# Tuning a nanobody against a Gordonia SnoaL-like protein

The target was a SnoaL-like domain-containing protein from Gordonia, possibly just one domain of it. The binding site combined aromatic and aliphatic side chains, several of them on helices, with a loop offering backbone hydrogen bonds and a few charged residues.

Target sequence: MSSPASTTLVDSFYAAYNEHAAAVAAGLYAADGLHRDLASGVTASGRDEIARSLAGFVSRMGNARWAVTELLGRDDRFAVHYELTGEWALRDGDVCPVRLPGIHVFILGDGMIRETMDFWSSAEFVRQIGGV

Starting nanobody (VHH): QVQLVETGGGLVQPGGSLKLSCAASGSSIIGYTVGWYRQAPGKQRELVATMDVLGNTNSEDSVKGRFTISRDNAKNTVYLQMNSLKPEDTAVYYCNAKNLLYAGVQYWGQGTQVTVSS

The predicted pose of the binder on its target:
């Protein structure tokens, strides 16, 4: 099941992300695996940094949820179009819902994730939380 | 990773002006709260001014009305306009960027020396 086994790893990634299970998500990576957020410039190297990065993100983005809308690619390289929804706390205590499209690129190997790249827009996020 | 490089420091007479620049590279600073800090010899680093992602600013009382933080997201650059400089403003000035979404993620520049003396 090479094709289903490859997409199973991607499915496990989003299951862990959507449960906010940072250690479970990091455990899907190789020990020297990388997660690169291309919008923020944040790079996490190795499982501990990857777990801390996700934990930090979900601590700030209330009810964060990644919905997969399309999966492209094959073998060990996938591009996954997602929509992130969540809730951002404004300074006055009000909550601003956000809906942010993005792409994760996965590089797999040896049954593990070697690298993820997260492409999204900080400018769109700022636009949504700064709306009238 | 985000890297920050400050320029524009130097020697200036009391009452003079300087404009500091902080060029960011590695990623956009749009999603960052940016700020300037300073550290005089033998003292703790102190906040000078910040600007959040929406453009709201905050300044320490000692520089209020004299120093203005600004940013140009298109140039990925943060500025500090310093007017009516006093000897007490002598310090190394550091640029800082704190990520809005990733708790605990922040970056510092190497600093630029500002010296106010006659």
């Amino acid at each position: 099941m090479s094709s289903p086994a490859s997409t199973t790893l991607v499915d496990s990634f989003y299951a862990a992300y959507n449960e906010h299970a940072a250690a479970v998500a990091a455990g899907l990576y190789a020990a020297d695996g990388l997660h690169r957020d291309l919008a923020s410039g944040v790079t996490a190297s190795g499982r501990d940094e990857i777990a801390r990065s996700l934990a930090g993100f979900v601590s700030r983005m209330g009810n964060a949820r990644w919905a997969v809308t399309e999966l492209l690619g094959r073998d060990d390289r996938f591009a996954v179009h997602y929509e992130l929804t969540g809730e951002w706390a404004l300074r006055d205590g009000d909550v601003c819902p956000v809906r942010l499209p993005g792409i994760h690129v996965f590089i797999l190997g040896d049954g593990m994730i070697r690298e993820t790249m997260d492409f999204w827009s900080s400018a769109e996020f700022v636009r949504q939380i700064g709306g009238v | 990773q985000v890297q920050l490089v400050e320029t524009g420091g130097g020697l200036v007479q009391p009452g003079g002006s300087l404009k500091l620049s902080c060029a960011a590279s590695g990623s956009s600073i749009i999603g960052y709260t940016v700020g300037w800090y300073r550290q005089a010899p033998g003292k703790q680093r102190e906040l000078v001014a910040t600007m959040d992602v929406l453009g709201n600013t905050n300044s320490e009382d000692s520089v209020k009305g004299r120093f203005t933080i600004s940013r140009d997201n298109a140039k990925n650059t943060v500025y500090l306009q310093m007017n009516s400089l006093k000897p007490e403003d002598t310090a190394v000035y550091y640029c800082n960027a704190k990520n809005l979404l990733y708790a605990g993620v922040q970056y510092w520049g190497q600093g630029t020396q500002v010296t106010v003396s006659s």

Residues are numbered sequentially along each chain, not by an antibody scheme. All structures and outcomes here are computed predictions, and none was checked by experiment.

In the starting model, the binder's CDR3 placed Leu100 and Leu101 against target aromatics, while its Tyr102 reached target Asp37. CDR1 hydrogen-bonded to the target backbone around Ser40, and both CDR1 and CDR2 leaned on the target's helical stretch from Ser122 to Gly130. Each round mutated the baseline, meaning the best design so far.

## Round 1: L100E and Y102M

These CDR3 mutations together weakened predicted binding and were dropped. Glu100 formed a salt bridge with target Arg60 but lost leucine's contact with target Phe125. Met102 still touched target Asp37, without tyrosine's hydrogen bond or its packing against target Val42, Ser53 and Phe57. The new charge pair apparently could not repay these losses, though neither mutation was tested alone.

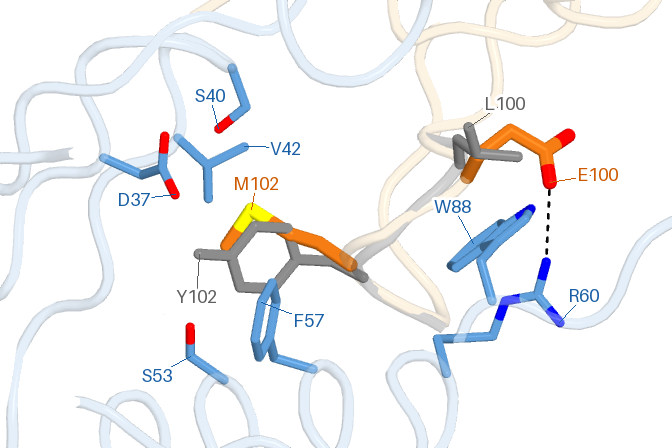
L100E and Y102M near target Asp37, Phe57, Arg60 and Trp88, with old side chains gray, new ones orange and target residues blue. These views use one predicted model apiece and draw its polar contacts as dashes; some don't hold up in repeat predictions, and the text doesn't count them.

## Round 2: L100G and Y107H

The calculations indicated that L100G with Y107H strongly disfavored complex formation, so the baseline stood. In CDR3, Leu100 had rested against target Trp88 and Phe125, whereas Tyr107 only grazed target Gly41 and Val42. The variant could not be placed reliably. Glycine may have stripped out hydrophobic packing and loosened the loop, but histidine's share is unknown.

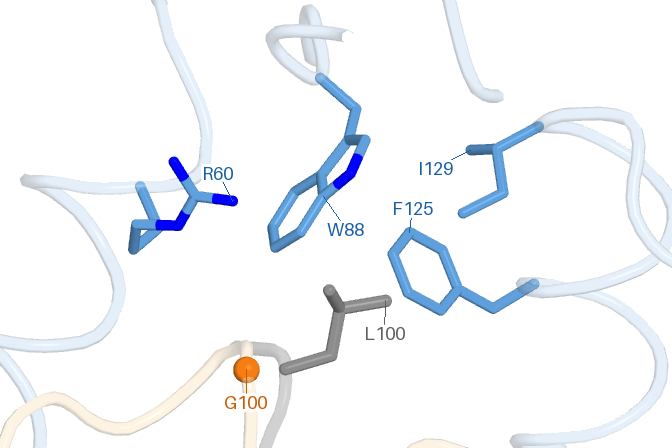
L100G beside target Arg60, Trp88, Phe125 and Ile129.

## Round 3: A103P

Predicted binding after A103P was better than the baseline's, and the mutation was kept. Alanine at this CDR3 position had touched target Arg60; proline retained that contact and added target Gly56. Its ring probably covered the helix more fully, and may also have stiffened CDR3 in a suitable shape.

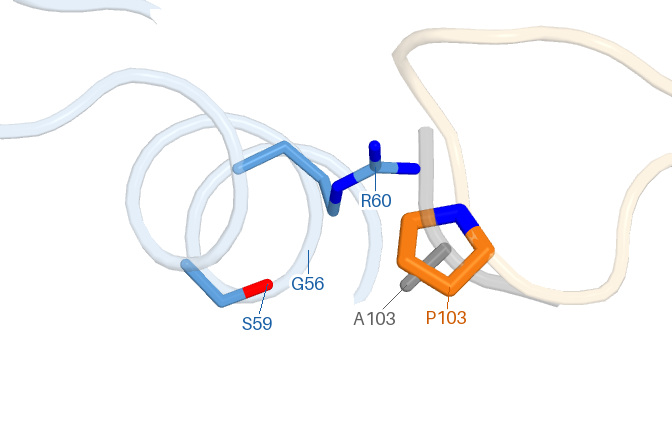
A103P beside target Gly56, Ser59 and Arg60.

## Round 4: N58D and N99Q

Introducing N58D and N99Q raised the binder's predicted affinity, and both were carried forward. In CDR2, Asn58 had lacked a lasting partner, while Asp58 formed a salt bridge with target Arg91. In CDR3, Asn99 had only brushed target Ser40 and Val42, while the longer Gln99 settled against that serine. Charge complementarity, extra reach or both could explain the gain.

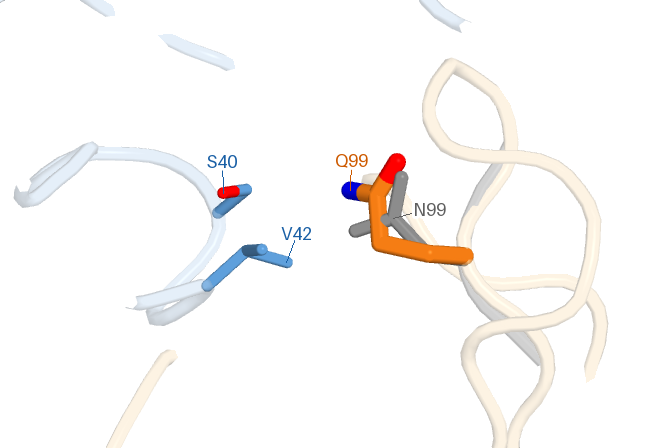
N99Q near target Ser40 and Val42.

## Round 5: D58E and L100F

In terms of predicted binding, D58E with L100F was a large step backward, and both were discarded. Glu58 kept the negative charge but lost the bridge to target Arg91. Phe100 still met target Trp88 and Phe125, without the backbone hydrogen bond to target Arg60. Binder Leu54, Asn56 and Tyr102 also lost contact with target Gly130, Arg91 and Ser53, respectively, suggesting that one or both larger side chains shifted the fit.

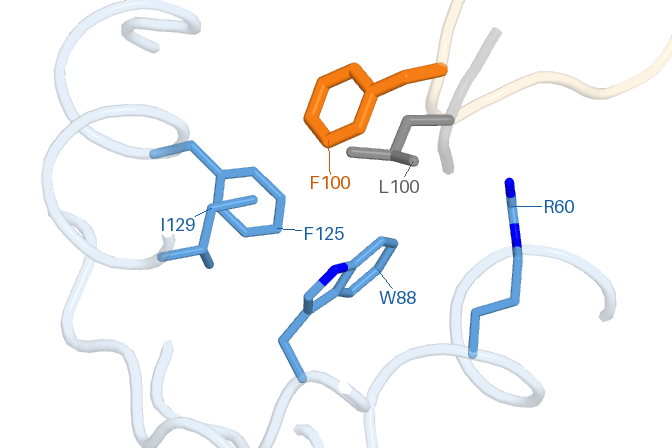
L100F among target Arg60, Trp88, Phe125 and Ile129.

## Round 6: L101I

This round examined L101I, which diminished modelled binding and was not kept. Both side chains at this CDR3 position contacted target Phe57, Trp88, Trp120 and Phe125, and binder Ser27 even gained a hydrogen bond to the target's Gly41 backbone. The contacts therefore do not explain the loss. Perhaps branching closer to the backbone suited this aromatic pocket less well.

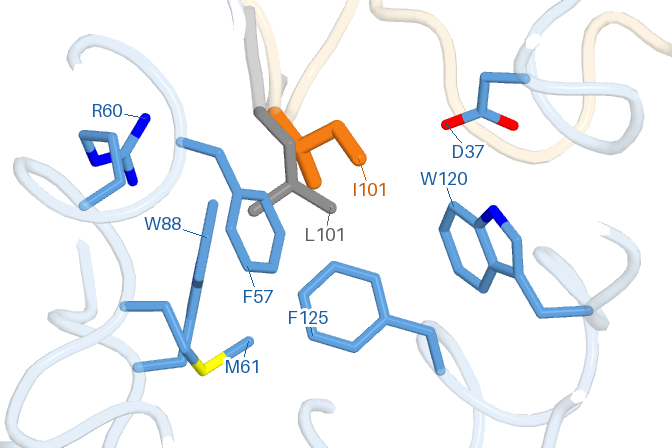
L101I among target Phe57, Met61, Trp88, Trp120 and Phe125.

## Round 7: T57S

The CDR2 mutation T57S left predicted binding about as it was, so threonine stayed. Thr57 had only skimmed target Arg91, and serine made no persistent contact, so the missing methyl group probably mattered little. The hydrogen bond from binder Ser27 to target Gly41 appeared here too, without evident benefit.

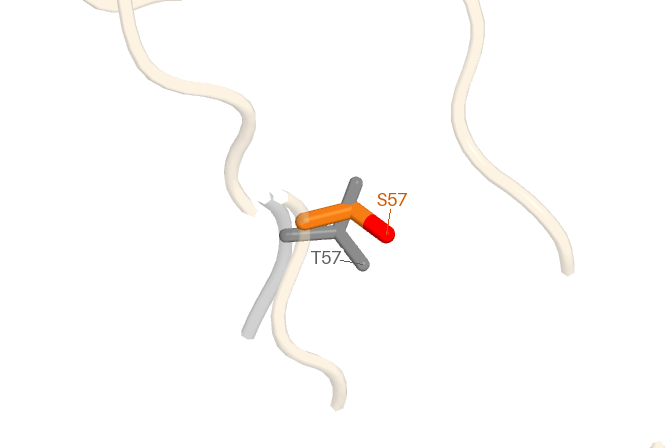
T57S, with no target residue near enough to draw.

## Round 8: N56L

According to the calculations, N56L disfavored complex formation, and it was dropped. Like asparagine, leucine at this CDR2 position lay against target Arg91, but binder Asp58 lost its salt bridge to that arginine. A polar neighbor may support the charge pair better than a greasy one.

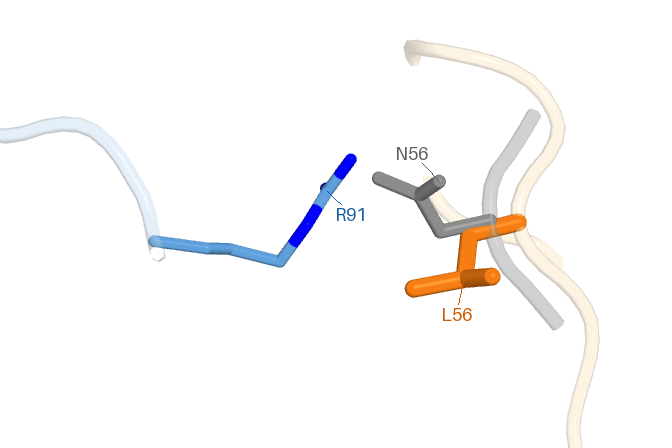
N56L next to target Arg91.

## Round 9: Y102F

Computed binding after Y102F was far worse than the baseline's, so tyrosine stayed. The CDR3 ring still lay against target Asp37, Ser40, Val42 and Phe57, but the hydrogen bond to Asp37 and the contact with target Ser53 disappeared. A new contact between binder Val105 and target Val42 did not compensate. Since only a hydroxyl was removed, its bond to the carboxylate was probably a key anchor.

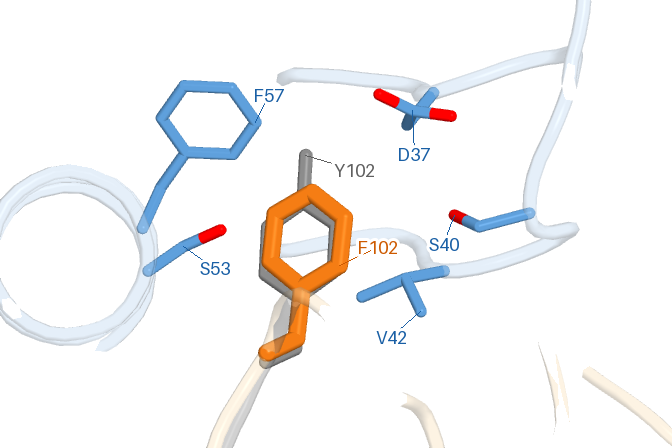
Y102F among target Asp37, Ser40, Val42, Ser53 and Phe57.

## Round 10: V53Y and P103Q

Introducing V53Y and P103Q sharply lowered predicted affinity, and neither was retained. Val53 in CDR2 had contacted target Val126, and Pro103 in CDR3 had covered target Gly56 and Arg60. No dependable bound structure emerged. Crowding by tyrosine and loss of proline's rigidity were both plausible causes, which this pair could not separate.

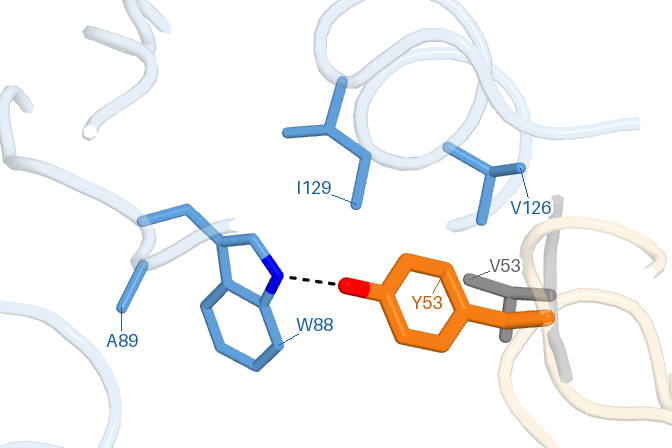
V53Y near target Trp88, Ala89, Val126 and Ile129.

## Round 11: V53M

For predicted binding, V53M alone was a major step backward, and valine stayed. The model again found no trustworthy placement, so methionine's contacts are unknown. The spot against target Val126 probably suits a compact side chain, which would also fit the result with tyrosine.

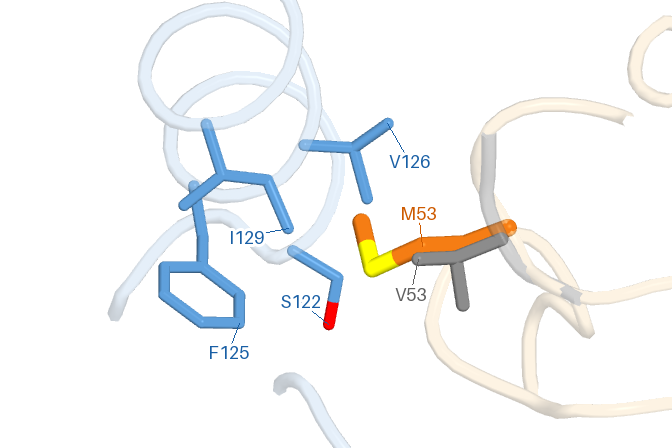
V53M laid onto the earlier design's pose, near target Ser122, Phe125, Val126 and Ile129.

## Round 12: L100I

Here the mutation was L100I, which enhanced modelled binding and joined the baseline. Ile100 in CDR3 kept leucine's packing against target Trp88 and Phe125 but lost the backbone hydrogen bond to target Arg60, so that bond appeared dispensable. The contacts do not account for the gain, though isoleucine may have fitted more snugly. The same swap had hurt at binder position 101, a reminder that these isomers are not interchangeable.

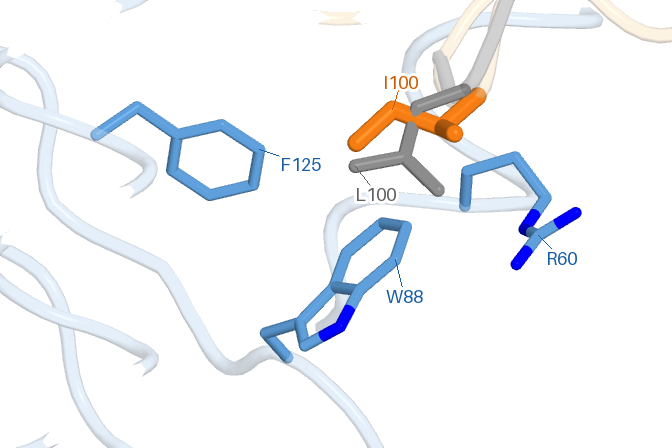
L100I beside target Arg60, Trp88 and Phe125.

## Round 13: Q99A

The CDR3 mutation Q99A left predicted binding essentially unchanged, and glutamine remained. Alanine gave up the contact with target Ser40, and a salt bridge that the baseline now made between binder Asp52 and target Arg91 also vanished. Neither interaction seemed essential in this setting.

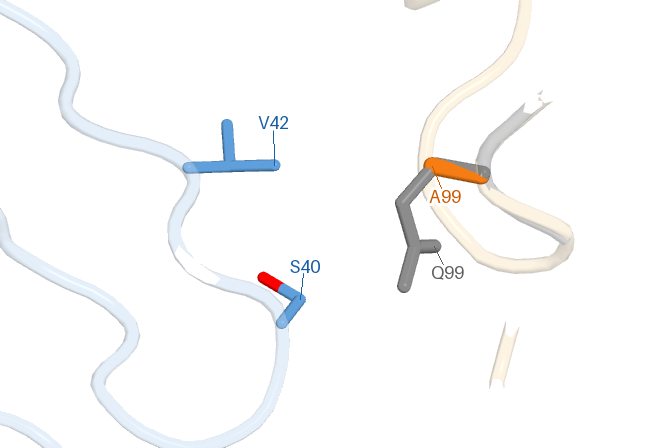
Q99A near target Ser40 and Val42.

## Round 14: Y102N

The calculations showed Y102N strongly disfavoring complex formation, and it was discarded. Tyrosine had hydrogen-bonded to target Asp37 while nestling among target Ser40, Val42, Ser53 and Phe57; the variant had no reliable binding geometry. Asparagine can donate hydrogen bonds, but it presumably lacked the reach and ring surface needed at this CDR3 position.

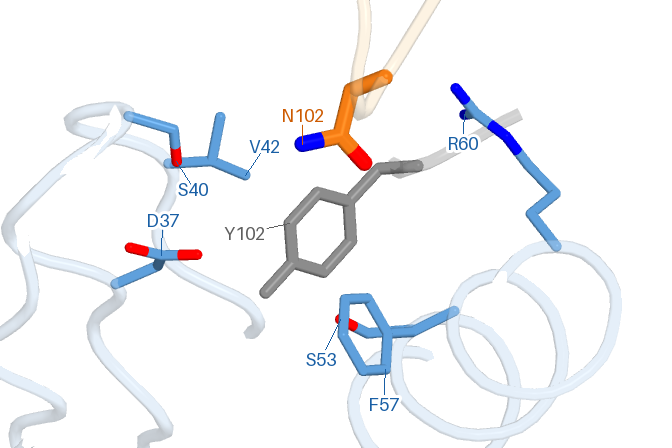
Y102N near target Asp37, Val42, Ser53 and Phe57.

## Round 15: Y32L

Predicted binding after Y32L was worse than the baseline's, so it was not adopted. Tyr32 in CDR1 had hydrogen-bonded to the backbone of target Ser40, whereas leucine, with no hydroxyl, found no stable partner. Binder Gln99 and Tyr102 also stopped packing against that serine. New hydrogen bonds from binder Gln1 and Gln99 to the target backbone apparently did not make up the difference.

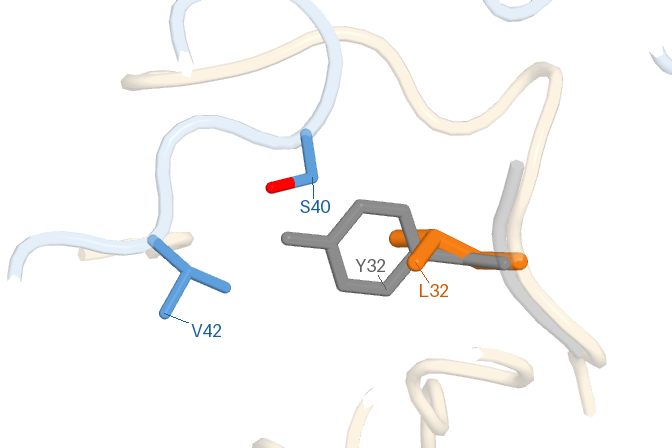
Y32L near target Ser40 and Val42.

## The final design and what this target wants

The best design came from round 12 and carried N58D, N99Q, L100I and A103P. It was predicted to bind far better than the starting nanobody, with a confidently modelled interface.

Final sequence: QVQLVETGGGLVQPGGSLKLSCAASGSSIIGYTVGWYRQAPGKQRELVATMDVLGNTDSEDSVKGRFTISRDNAKNTVYLQMNSLKPEDTAVYYCNAKQILYPGVQYWGQGTQVTVSS

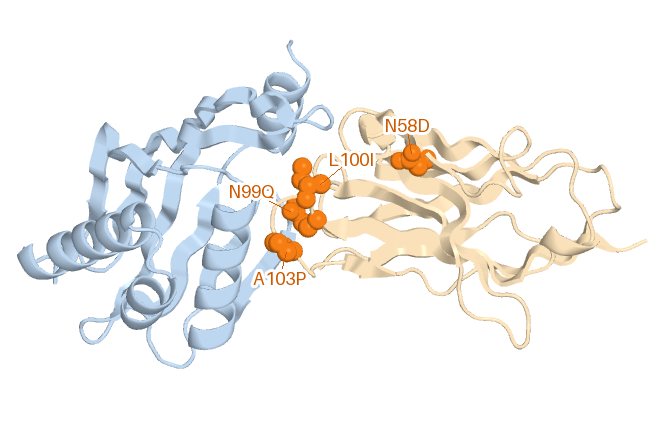
The whole final complex, with the target pale blue, the binder pale orange and side chains that differ from the start as orange spheres.

The predictions favored a closely fitted CDR3 at the heart of the interface. That meant isoleucine at 100 against target Trp88 and Phe125, leucine at 101 in the aromatic pocket, tyrosine at 102 with its hydroxyl on target Asp37, and proline at 103 over target Gly56 and Arg60.

Around that core, they favored binder Tyr32 bonding to the target's Ser40 backbone and a compact binder Val53 against target Val126. Binder Ile30 and Leu54 also lay along that helical stretch but were never varied. Near target Arg91, polar and acidic CDR2 residues seemed preferable, although the final salt bridge came from binder Asp52 rather than Asp58. Binder positions 57 and 99 tolerated smaller side chains.

The models argued against replacing binder Tyr32 or Tyr102, enlarging Val53, or putting leucine at 56 or isoleucine at 101. Glutamate, glycine and phenylalanine at 100 also looked risky, though each was tried only alongside another mutation.